# Design review: a minibinder against L-2-amino-thiazoline-4-carboxylic acid hydrolase

The target was a bacterial L-2-amino-thiazoline-4-carboxylic acid hydrolase, or possibly one domain of it.

Target sequence: MPKLKTSLTETHHGGIVAAFYKTLAECFGKERGLDIFMTASRAYGARRGRRMAMRALRDGNPLDVTSYFAYGELLCDDEGLTDCGTYEAAPGVVHERQTDCWWAREFRAMGCAECGVDYCREIDGSILRGFNPSLGFLCAQNMHLNSSCDFYFSSPEIKEDFMETYAKRLKPGERVKREMAYHCADIYQMFGRVLGQVAPERAGEVVGKVRSMLAERYGEDFWPAVEAYDGTDFESI

Starting binder: MTFEEFEKPFKHIREVHPEVFKKAFKILEELKDKNITEEELLEELKKFEDFSEEELEVAEFIFNAFYQSYLKEQ

Structure prediction before any mutation:
């Protein structure tokens, strides 16, 4: 089956992340800005993981690392930068190494490699904890300051044939992948929600600055594509 | 699974975080044949008090993987 393309991409998702990172630091200072950024990022990640877990449970699958991989939601081009990853599996552990990614490229293009250090240190772990907090995760390093991202996942069912096993966990027609515009709206709305609750007096200012920055960067079609998801319940699977 | 087989997938961690890797596996090798609880194993993490937060996360990951995949498989 040919891979579906969206109007927005991983680059746009990274742009939202970096724009909030920069704007929160500018508005609240480095420490408080980072605390808000991380709180929202963790909440977004946990929501993703919860959707994945609920689908695994609905299908009668265990909440192990194999299911975590199988129930991933990103509709990415398998022929793009996502093919830069390699995987090594052994009993109980799988190691994922990535040497390039669209998020890293956009963070650098926006002058914000440090955003990637903070975001990627926590985001995959937050998704995994939302899926099942008993599973092991480690970001041993990330490519924003190093030559690669090196992620480790741990659960007892993992064997050396993990890549074949996870690929067979779901029947092909049962995979739920969502376009990047959905994920852009998901993270954007989560940042707005967190800001509205923890800093309501400045939430409009922060969101306004992010919107202006990204409209200038990505053009007039960007926000309409994100706003197509305004009615979406991101808790729904 | 042998202890050597358990250690094998962590070779990249040895390259990235050599000091925490070395200490973690020295401790685990001493514990590999003992009947210890999860709580007793995780108590050994106090031996990493002088390590950075990032290095402690590495030790915690290794120790949890050891409990879940090595000890429980005994």
């Amino acid at each position: 089956m040919p891979k579906l393309k969206t109007s927005l991409t991983e680059t746009h998702h990274g742009g939202i992340v970096a724009a909030f990172y920069k704007t929160l630091a500018e508005c609240f200072g480095k420490e408080r800005g980072l605390d808000i950024f991380m709180t929202a990022s963790r909440a977004y990640g946990a929501r993703r993981g919860r959707r994945m877990a609920m689908r695994a449970l609905r299908d009668g699958n265990p909440l192990d690392v194999t299911s975590y991989f199988a129930y991933g939601e990103l509709l990415c081009d398998d022929e793009g930068l996502t093919d830069c990853g390699t995987y090594e599996a052994a009993p109980g552990v799988v190691h994922e190494r990535q040497t390039d990614c669209w998020w890293a490229r956009e963070f650098r293009a926006m002058g914000c490699a440090e955003c990637g250090v903070d975001y990627c240190r926590e985001i995959d772990g937050s998704i995994l904890r939302g899926f099942n907090p008993s599973l092991g995760f480690l970001c041993a390093q990330n490519m924003h300051l190093n030559s690669s991202c090196d992620f480790y996942f741990s659960s007892p069912e993992i064997k050396e044939d993990f890549m074949e096993t996870y690929a067979k966990r779901l029947k092909p027609g049962e995979r739920v992948k969502r376009e990047m515009a959905y994920h852009c709206a998901d993270i954007y709305q989560m940042f707005g929600r967190v800001l509205g609750q923890v800093a309501p007096e400045r939430a409009g200012e922060v969101v306004g600055k992010v919107r202006s920055m990204l409209a200038e960067r990505y053009g007039e079609d960007f926000w309409p594509a994100v706003e197509a998801y305004d009615g979406t319940d991101f808790e729904s699977i | 699974m042998t202890f050597e087989e358990f250690e094998k997938p962590f070779k990249h961690i040895r390259e990235v975080h050599p000091e925490v890797f070395k200490k973690a596996f020295k401790i685990l090798e001493e514990l590999k044949d003992k009947n210890i609880t999860e709580e007793e194993l995780l108590e050994e993490l106090k031996k990493f008090e002088d390590f950075s937060e990032e290095e402690l996360e590495v030790a915690e990951f290794i120790f949890n993987a050891f409990y879940q995949s090595y000890l429980k498989e005994q």

All structures and binding effects described here were predicted by a model, and none was measured in an experiment.

## 1. K11->Y/I13->F/S69->F

The first candidate, K11->Y/I13->F/S69->F, came out far behind the starting binder in the prediction. On binder helix 1, Y11 lost the lysine's faint contact with target E88, while F13 reached target A140 but gave up a backbone hydrogen bond to Y152. On helix 4, F69 settled against target G92, V93 and S154 through P156. That extra packing did not rescue the combination, and this candidate alone could not assign the blame.

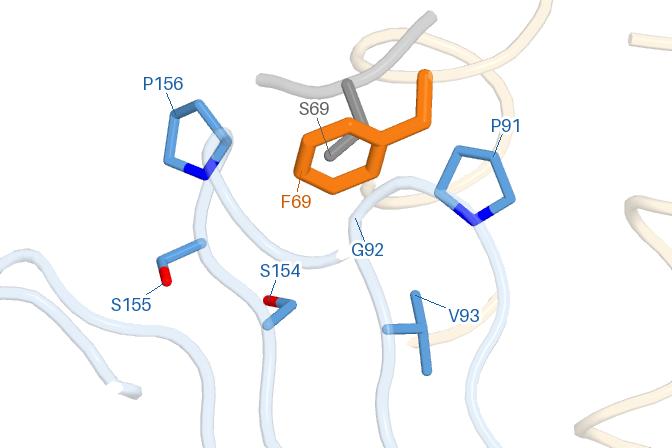
Binder swap S69->F, with the old side chain in gray, the new one in orange, and target residues including G92, V93 and P156 in blue. Throughout, dashed lines are the polar contacts of just the one model drawn; only those that persist from model to model count as bonds in the text.

## 2. I13->V/A65->P/E73->K

Applied to the starting binder, I13->V/A65->P/E73->K was predicted to be harmful. The shorter V13 still met target Y152, but lost the backbone hydrogen bond and the packing against L138. P65 touched target G92, and K73 stayed at the fringe near target P156. Either the reduced packing or a proline straining helix 4 could have been responsible.

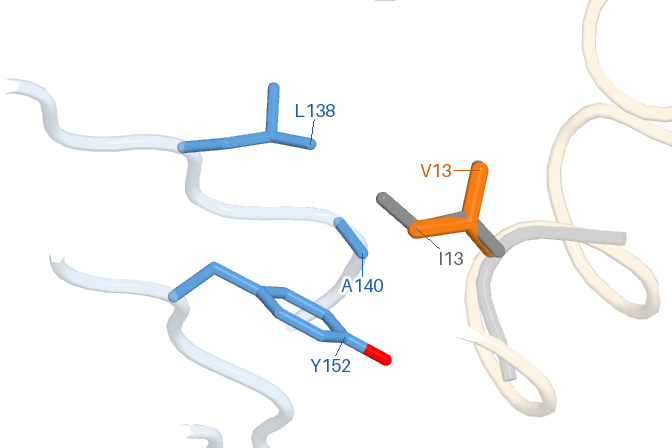
Binder swap I13->V beside target L138, A140 and Y152.

## 3. S69->V

S69->V came out ahead in the prediction and became the current lead. The serine on helix 4 had only grazed target G92 and S154 through P156, whereas valine packed against G92. Glycine leaves its backbone exposed, so a compact nonpolar side chain probably covered this target loop better than a hydroxyl did.

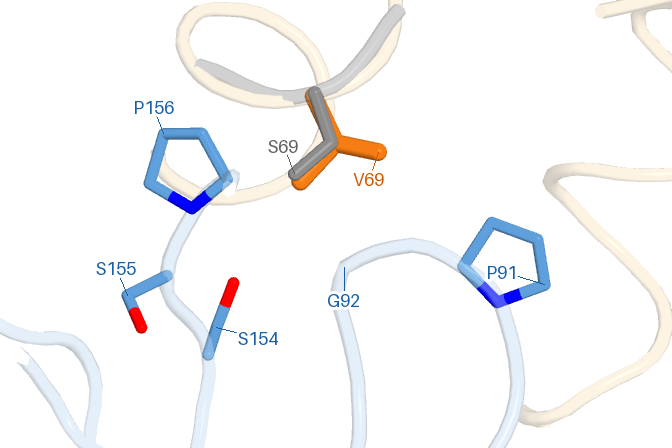
Binder swap S69->V near target P91, G92 and S154 through P156.

## 4. E54->N

The swap E54->N was predicted to be harmless, but offered no gain over the current lead. On helix 4, a salt bridge to target R121 gave way to a hydrogen bond with the backbone of target C139. One polar contact may have compensated for the other, or neither mattered much.

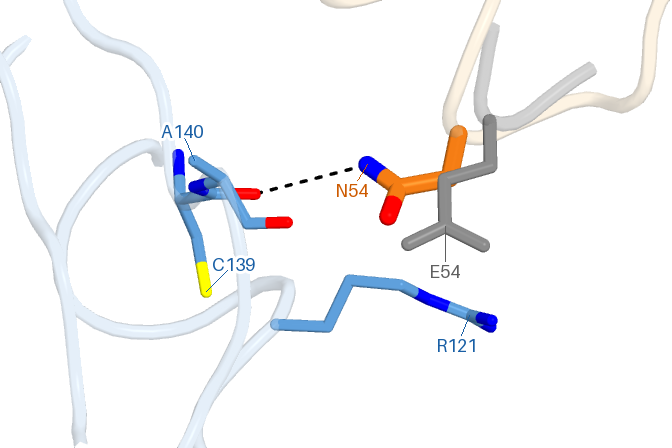
Binder swap E54->N with target R121, C139 and A140.

## 5. E73->S

E73->S left the prediction essentially unchanged and was not kept. The glutamate, at the end of helix 4, had only brushed target P156, and serine made no lasting contact, as suited a peripheral position.

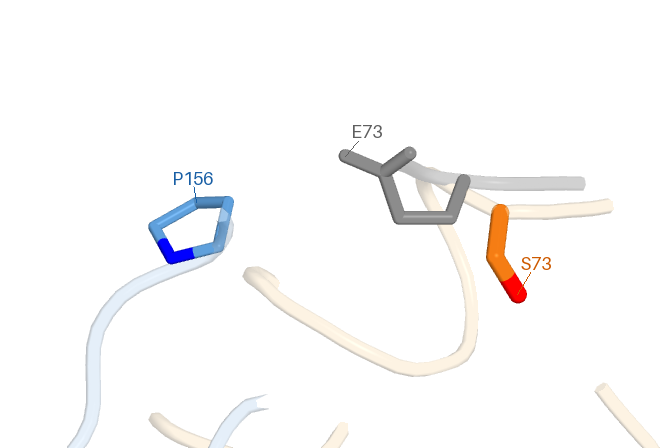
Binder swap E73->S near target P156.

## 6. F10->M/I13->W/V16->N

Together, the helix 1 swaps F10->M/I13->W/V16->N were predicted to be very harmful. In the current lead, these positions rested against target V93, Y152 and Q141, respectively. The candidate could not be placed reliably on the target, so its contacts were unknown. Crowding by the bulky tryptophan was one possible cause.

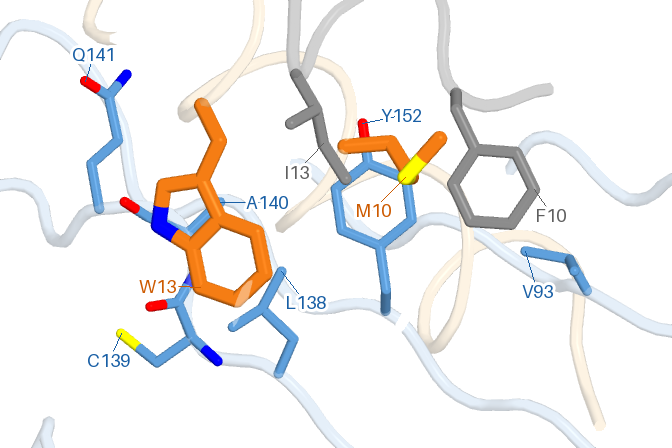
Binder swaps I13->W and F10->M, overlaid on the earlier design's pose, with target residues including V93, L138 and Y152.

## 7. D50->G

With D50->G, the candidate finished level with the current lead in the prediction and was set aside. Neither residue in this binder loop held a contact with the target, which probably explained why removing the charge made little difference.

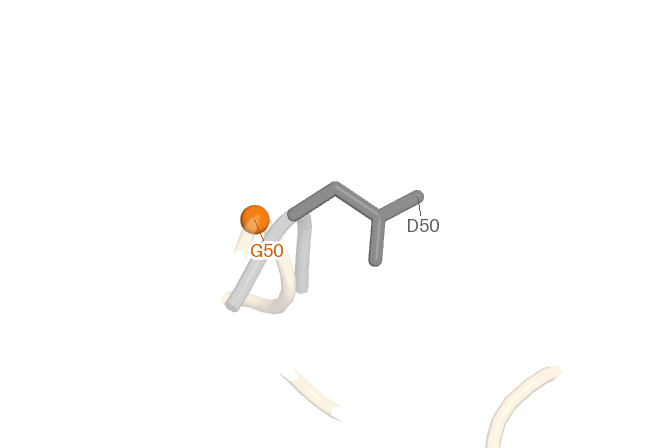
Binder swap D50->G, with no target residue close enough to draw.

## 8. E54->D

Shortening the acid through E54->D was predicted to be harmless, and the current lead stayed. Aspartate lost the salt bridge to target R121 and formed nothing steady in its place. Taken with candidate 4, this suggested that the bridge contributed little, as is common for ion pairs exposed to water.

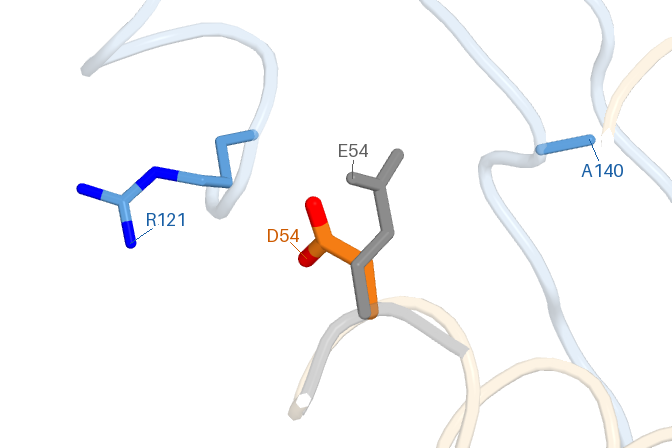
Binder swap E54->D with target R121 and A140.

## 9. I13->F

On its own, I13->F fell far behind in the prediction. The current lead's isoleucine packed against target Y152, while phenylalanine also reached L138 and A140. The broader contact did not explain the loss, although a rigid ring may have fitted poorly against the target strands. This swap could have accounted for much of the result for candidate 1.

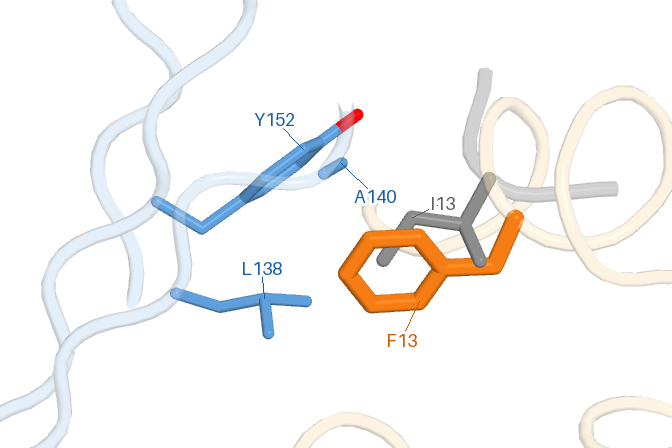
Binder swap I13->F against target L138, A140 and Y152.

## 10. F10->Q

F10->Q made no appreciable difference to predicted binding and was not carried forward. Glutamine gave up the ring's contact with target V93, so this nonpolar contact from helix 1 appeared dispensable.

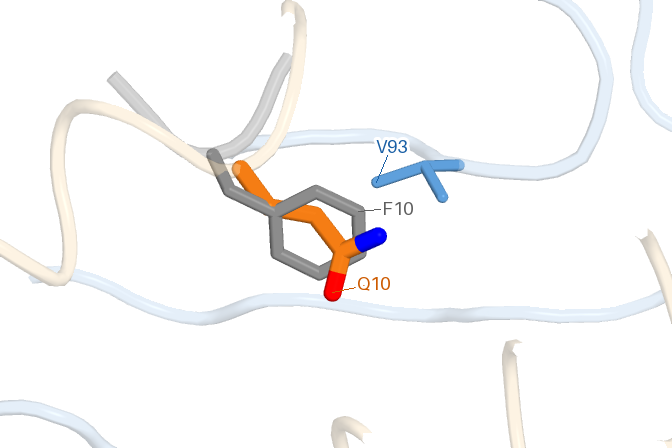
Binder swap F10->Q beside target V93.

## 11. P9->I/H12->V/A65->N

The combination P9->I/H12->V/A65->N was predicted to be harmless, without displacing the current lead. I9 covered target A90 and V93 as proline had. V12 stayed against target H95 and D150, though it lost the histidine's hydrogen bond to D150, and N65 only skimmed the surface. The preserved packing may have been enough, but opposing effects could also have cancelled.

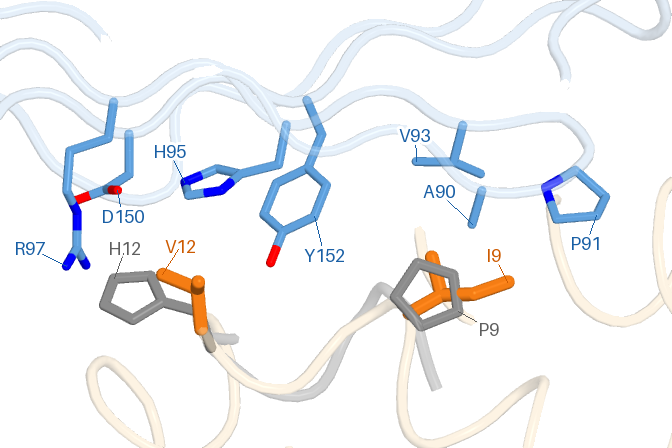
Binder swaps H12->V and P9->I with target residues including A90, V93, H95 and D150.

## 12. I13->M

The prediction put I13->M behind the current lead. Methionine kept the packing on target Y152, hydrogen-bonded to it through the backbone and reached A140, while binder H12 lost its packing on target D150. These contacts gave no clear reason for the decline. A long, flexible chain may have seated helix 1 less well than the compact, branched isoleucine.

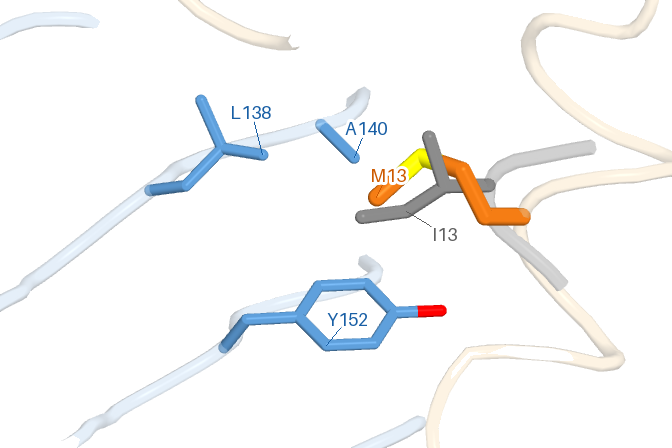
Binder swap I13->M among target L138, A140 and Y152.

## 13. P9->G/H12->F/L28->A

P9->G/H12->F/L28->A was predicted to be helpful, and these swaps joined V69 in the current lead. F12 retained the histidine's packing against target H95 and D150 and extended it to R97, Q141 and Y152. The hydrogen bond to target D150 disappeared, and a backbone one to Y152 formed. G9 largely withdrew from target A90 and V93, while position 28 on helix 2 made no steady contact before or after. The ring's wider coverage of the target strands was a plausible source of the gain, but no candidate isolated it.

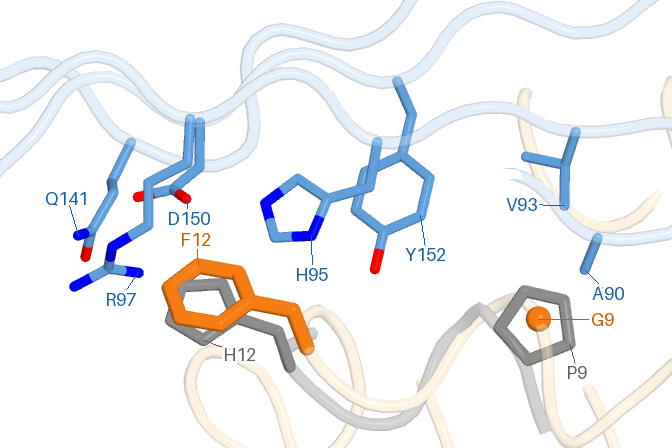
Binder swaps H12->F and P9->G with target residues including V93, H95, R97, Q141, D150 and Y152.

## 14. E57->K/A65->F/Q68->L

On helix 4, E57->K/A65->F/Q68->L came out behind the current lead in the prediction. K57 and L68 remained marginal to the interface, while F65 packed against target G92, V93 and S154, where alanine had hardly reached. Binder H17 lost its hydrogen bond to the backbone of target A140. The added bulk may have shifted the binder, though the swaps could not be judged separately.

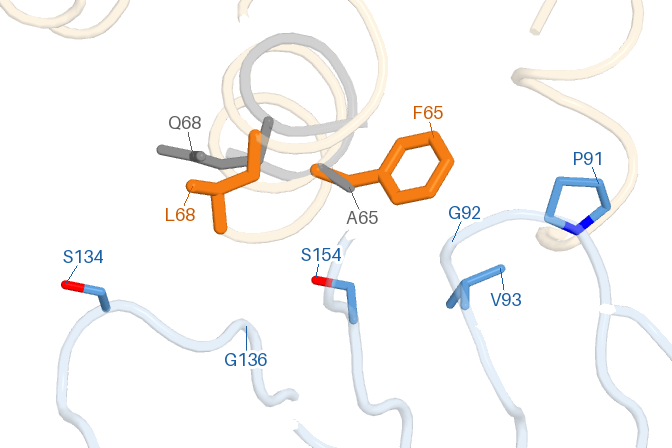
Binder swaps A65->F and Q68->L with target residues including G92, V93, S134 and S154.

## 15. F12->T/N64->Q/V69->L

Predicted binding held about steady with F12->T/N64->Q/V69->L, so the current lead was retained. T12 lost target R97 and Q141 but kept H95, D150 and Y152, including the backbone hydrogen bond. Q64 lost a faint contact with target S134 through G136, and L69 reached target P156 as well as G92. A ring at binder position 12 thus seemed unnecessary here, perhaps because binder V16 and H17 gained packing on target Q141 and A140.

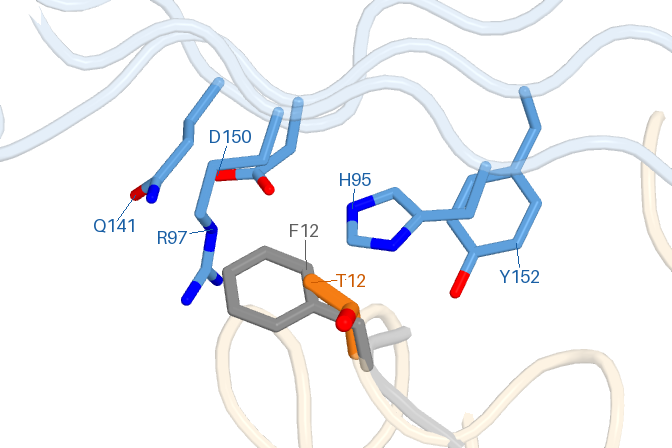
Binder swap F12->T with target H95, R97, Q141, D150 and Y152.

## 16. I13->A/F61->L/V69->T

I13->A/F61->L/V69->T was predicted to be strongly harmful. A13 kept its contacts with target Y152 but no longer reached L138. On helix 4, L61 lost target F153 and S154, while T69 still met target G92. Trimming two central nonpolar side chains probably left the interface underfilled, although their separate costs were unknown.

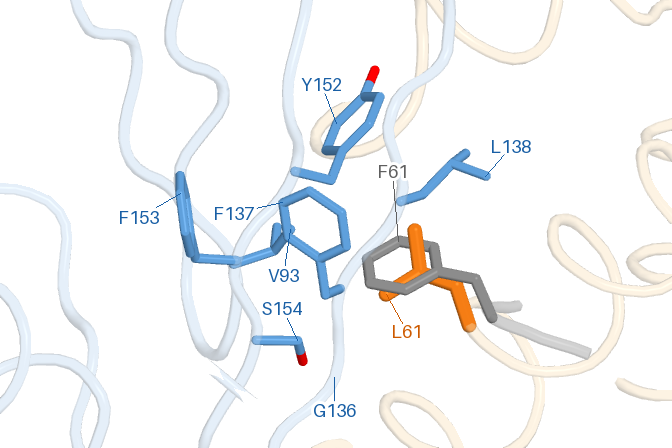
Binder swap F61->L with target residues including G136 through L138 and Y152 through S154.

## 17. I13->W

The single swap I13->W landed far behind in the prediction. Tryptophan kept target L138 and Y152 and added A140, but lost the backbone hydrogen bond to Y152. The bond from binder H17 to target A140 also vanished, suggesting that the large ring had pushed this part of the binder out of position.

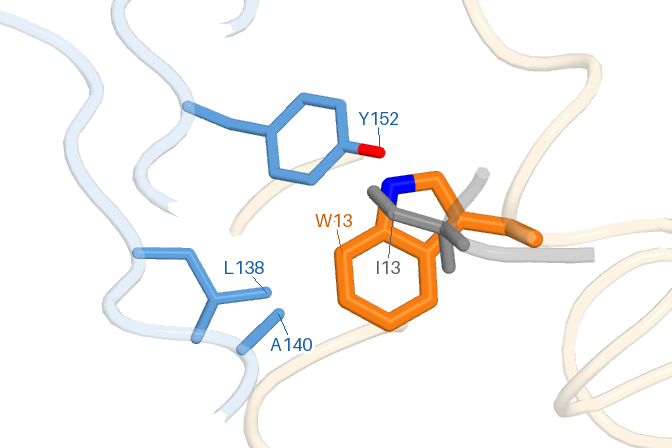
Binder swap I13->W beside target L138, A140 and Y152.

## 18. F12->R/H17->E/F61->V

F12->R/H17->E/F61->V was predicted to be severely harmful, and the model found no dependable placement for it. The swaps removed both binder rings that had packed on target Y152, along with the loop histidine bonded to target A140. Lost packing was a likely cause, and R12 might also have been repelled by target R97.

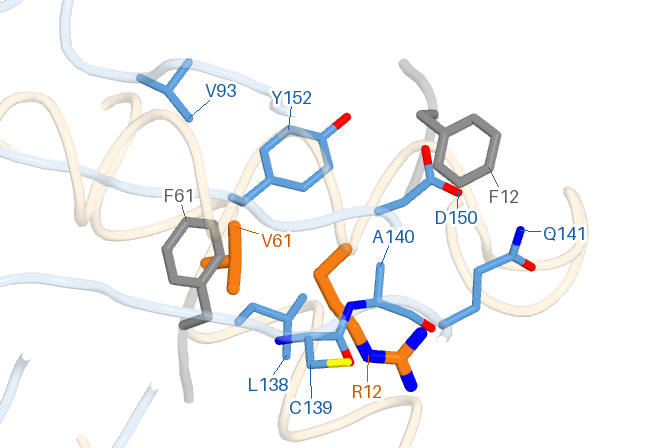
Binder swaps F61->V and F12->R, overlaid on the earlier design's pose, with target residues including L138, D150 and Y152.

## The final design

Candidate 13 was the best overall. It carried P9->G/H12->F/L28->A/S69->V and came out far ahead of the start in the prediction, with a confidently modelled interface.

Final binder: MTFEEFEKGFKFIREVHPEVFKKAFKIAEELKDKNITEEELLEELKKFEDFSEEELEVAEFIFNAFYQVYLKEQ

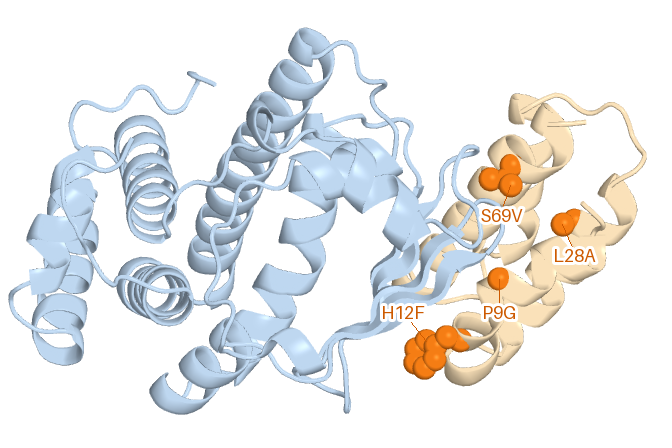
The final complex, with the target in pale blue, the binder in pale orange and side chains that differ from the start as orange spheres.

## What this target wanted from a binder

The predictions favored closely fitted nonpolar packing around target L138 and Y152, supplied by binder F12, I13, V58 and F61. Backbone hydrogen bonds from binder positions 12 and 13 to target Y152, and a bond from binder H17 to target A140, accompanied it.

The clearest preference was isoleucine at binder position 13. Methionine was predicted to be harmful and aromatic rings much more so, while valine and alanine appeared only in losing combinations. Phenylalanine was favored at position 61, although smaller residues were tried only alongside other swaps. Position 12 was more tolerant, with phenylalanine in the best design and threonine in a comparable one. At position 69, valine against target G92 gave the only gain traced to a single swap.

Binder positions 10, 50, 54 and 73 tolerated the swaps tried singly, without benefit. The predictions argued against resizing I13, shrinking F61 or adding bulk merely to touch more of the target, since several candidates gained contacts and still fell behind.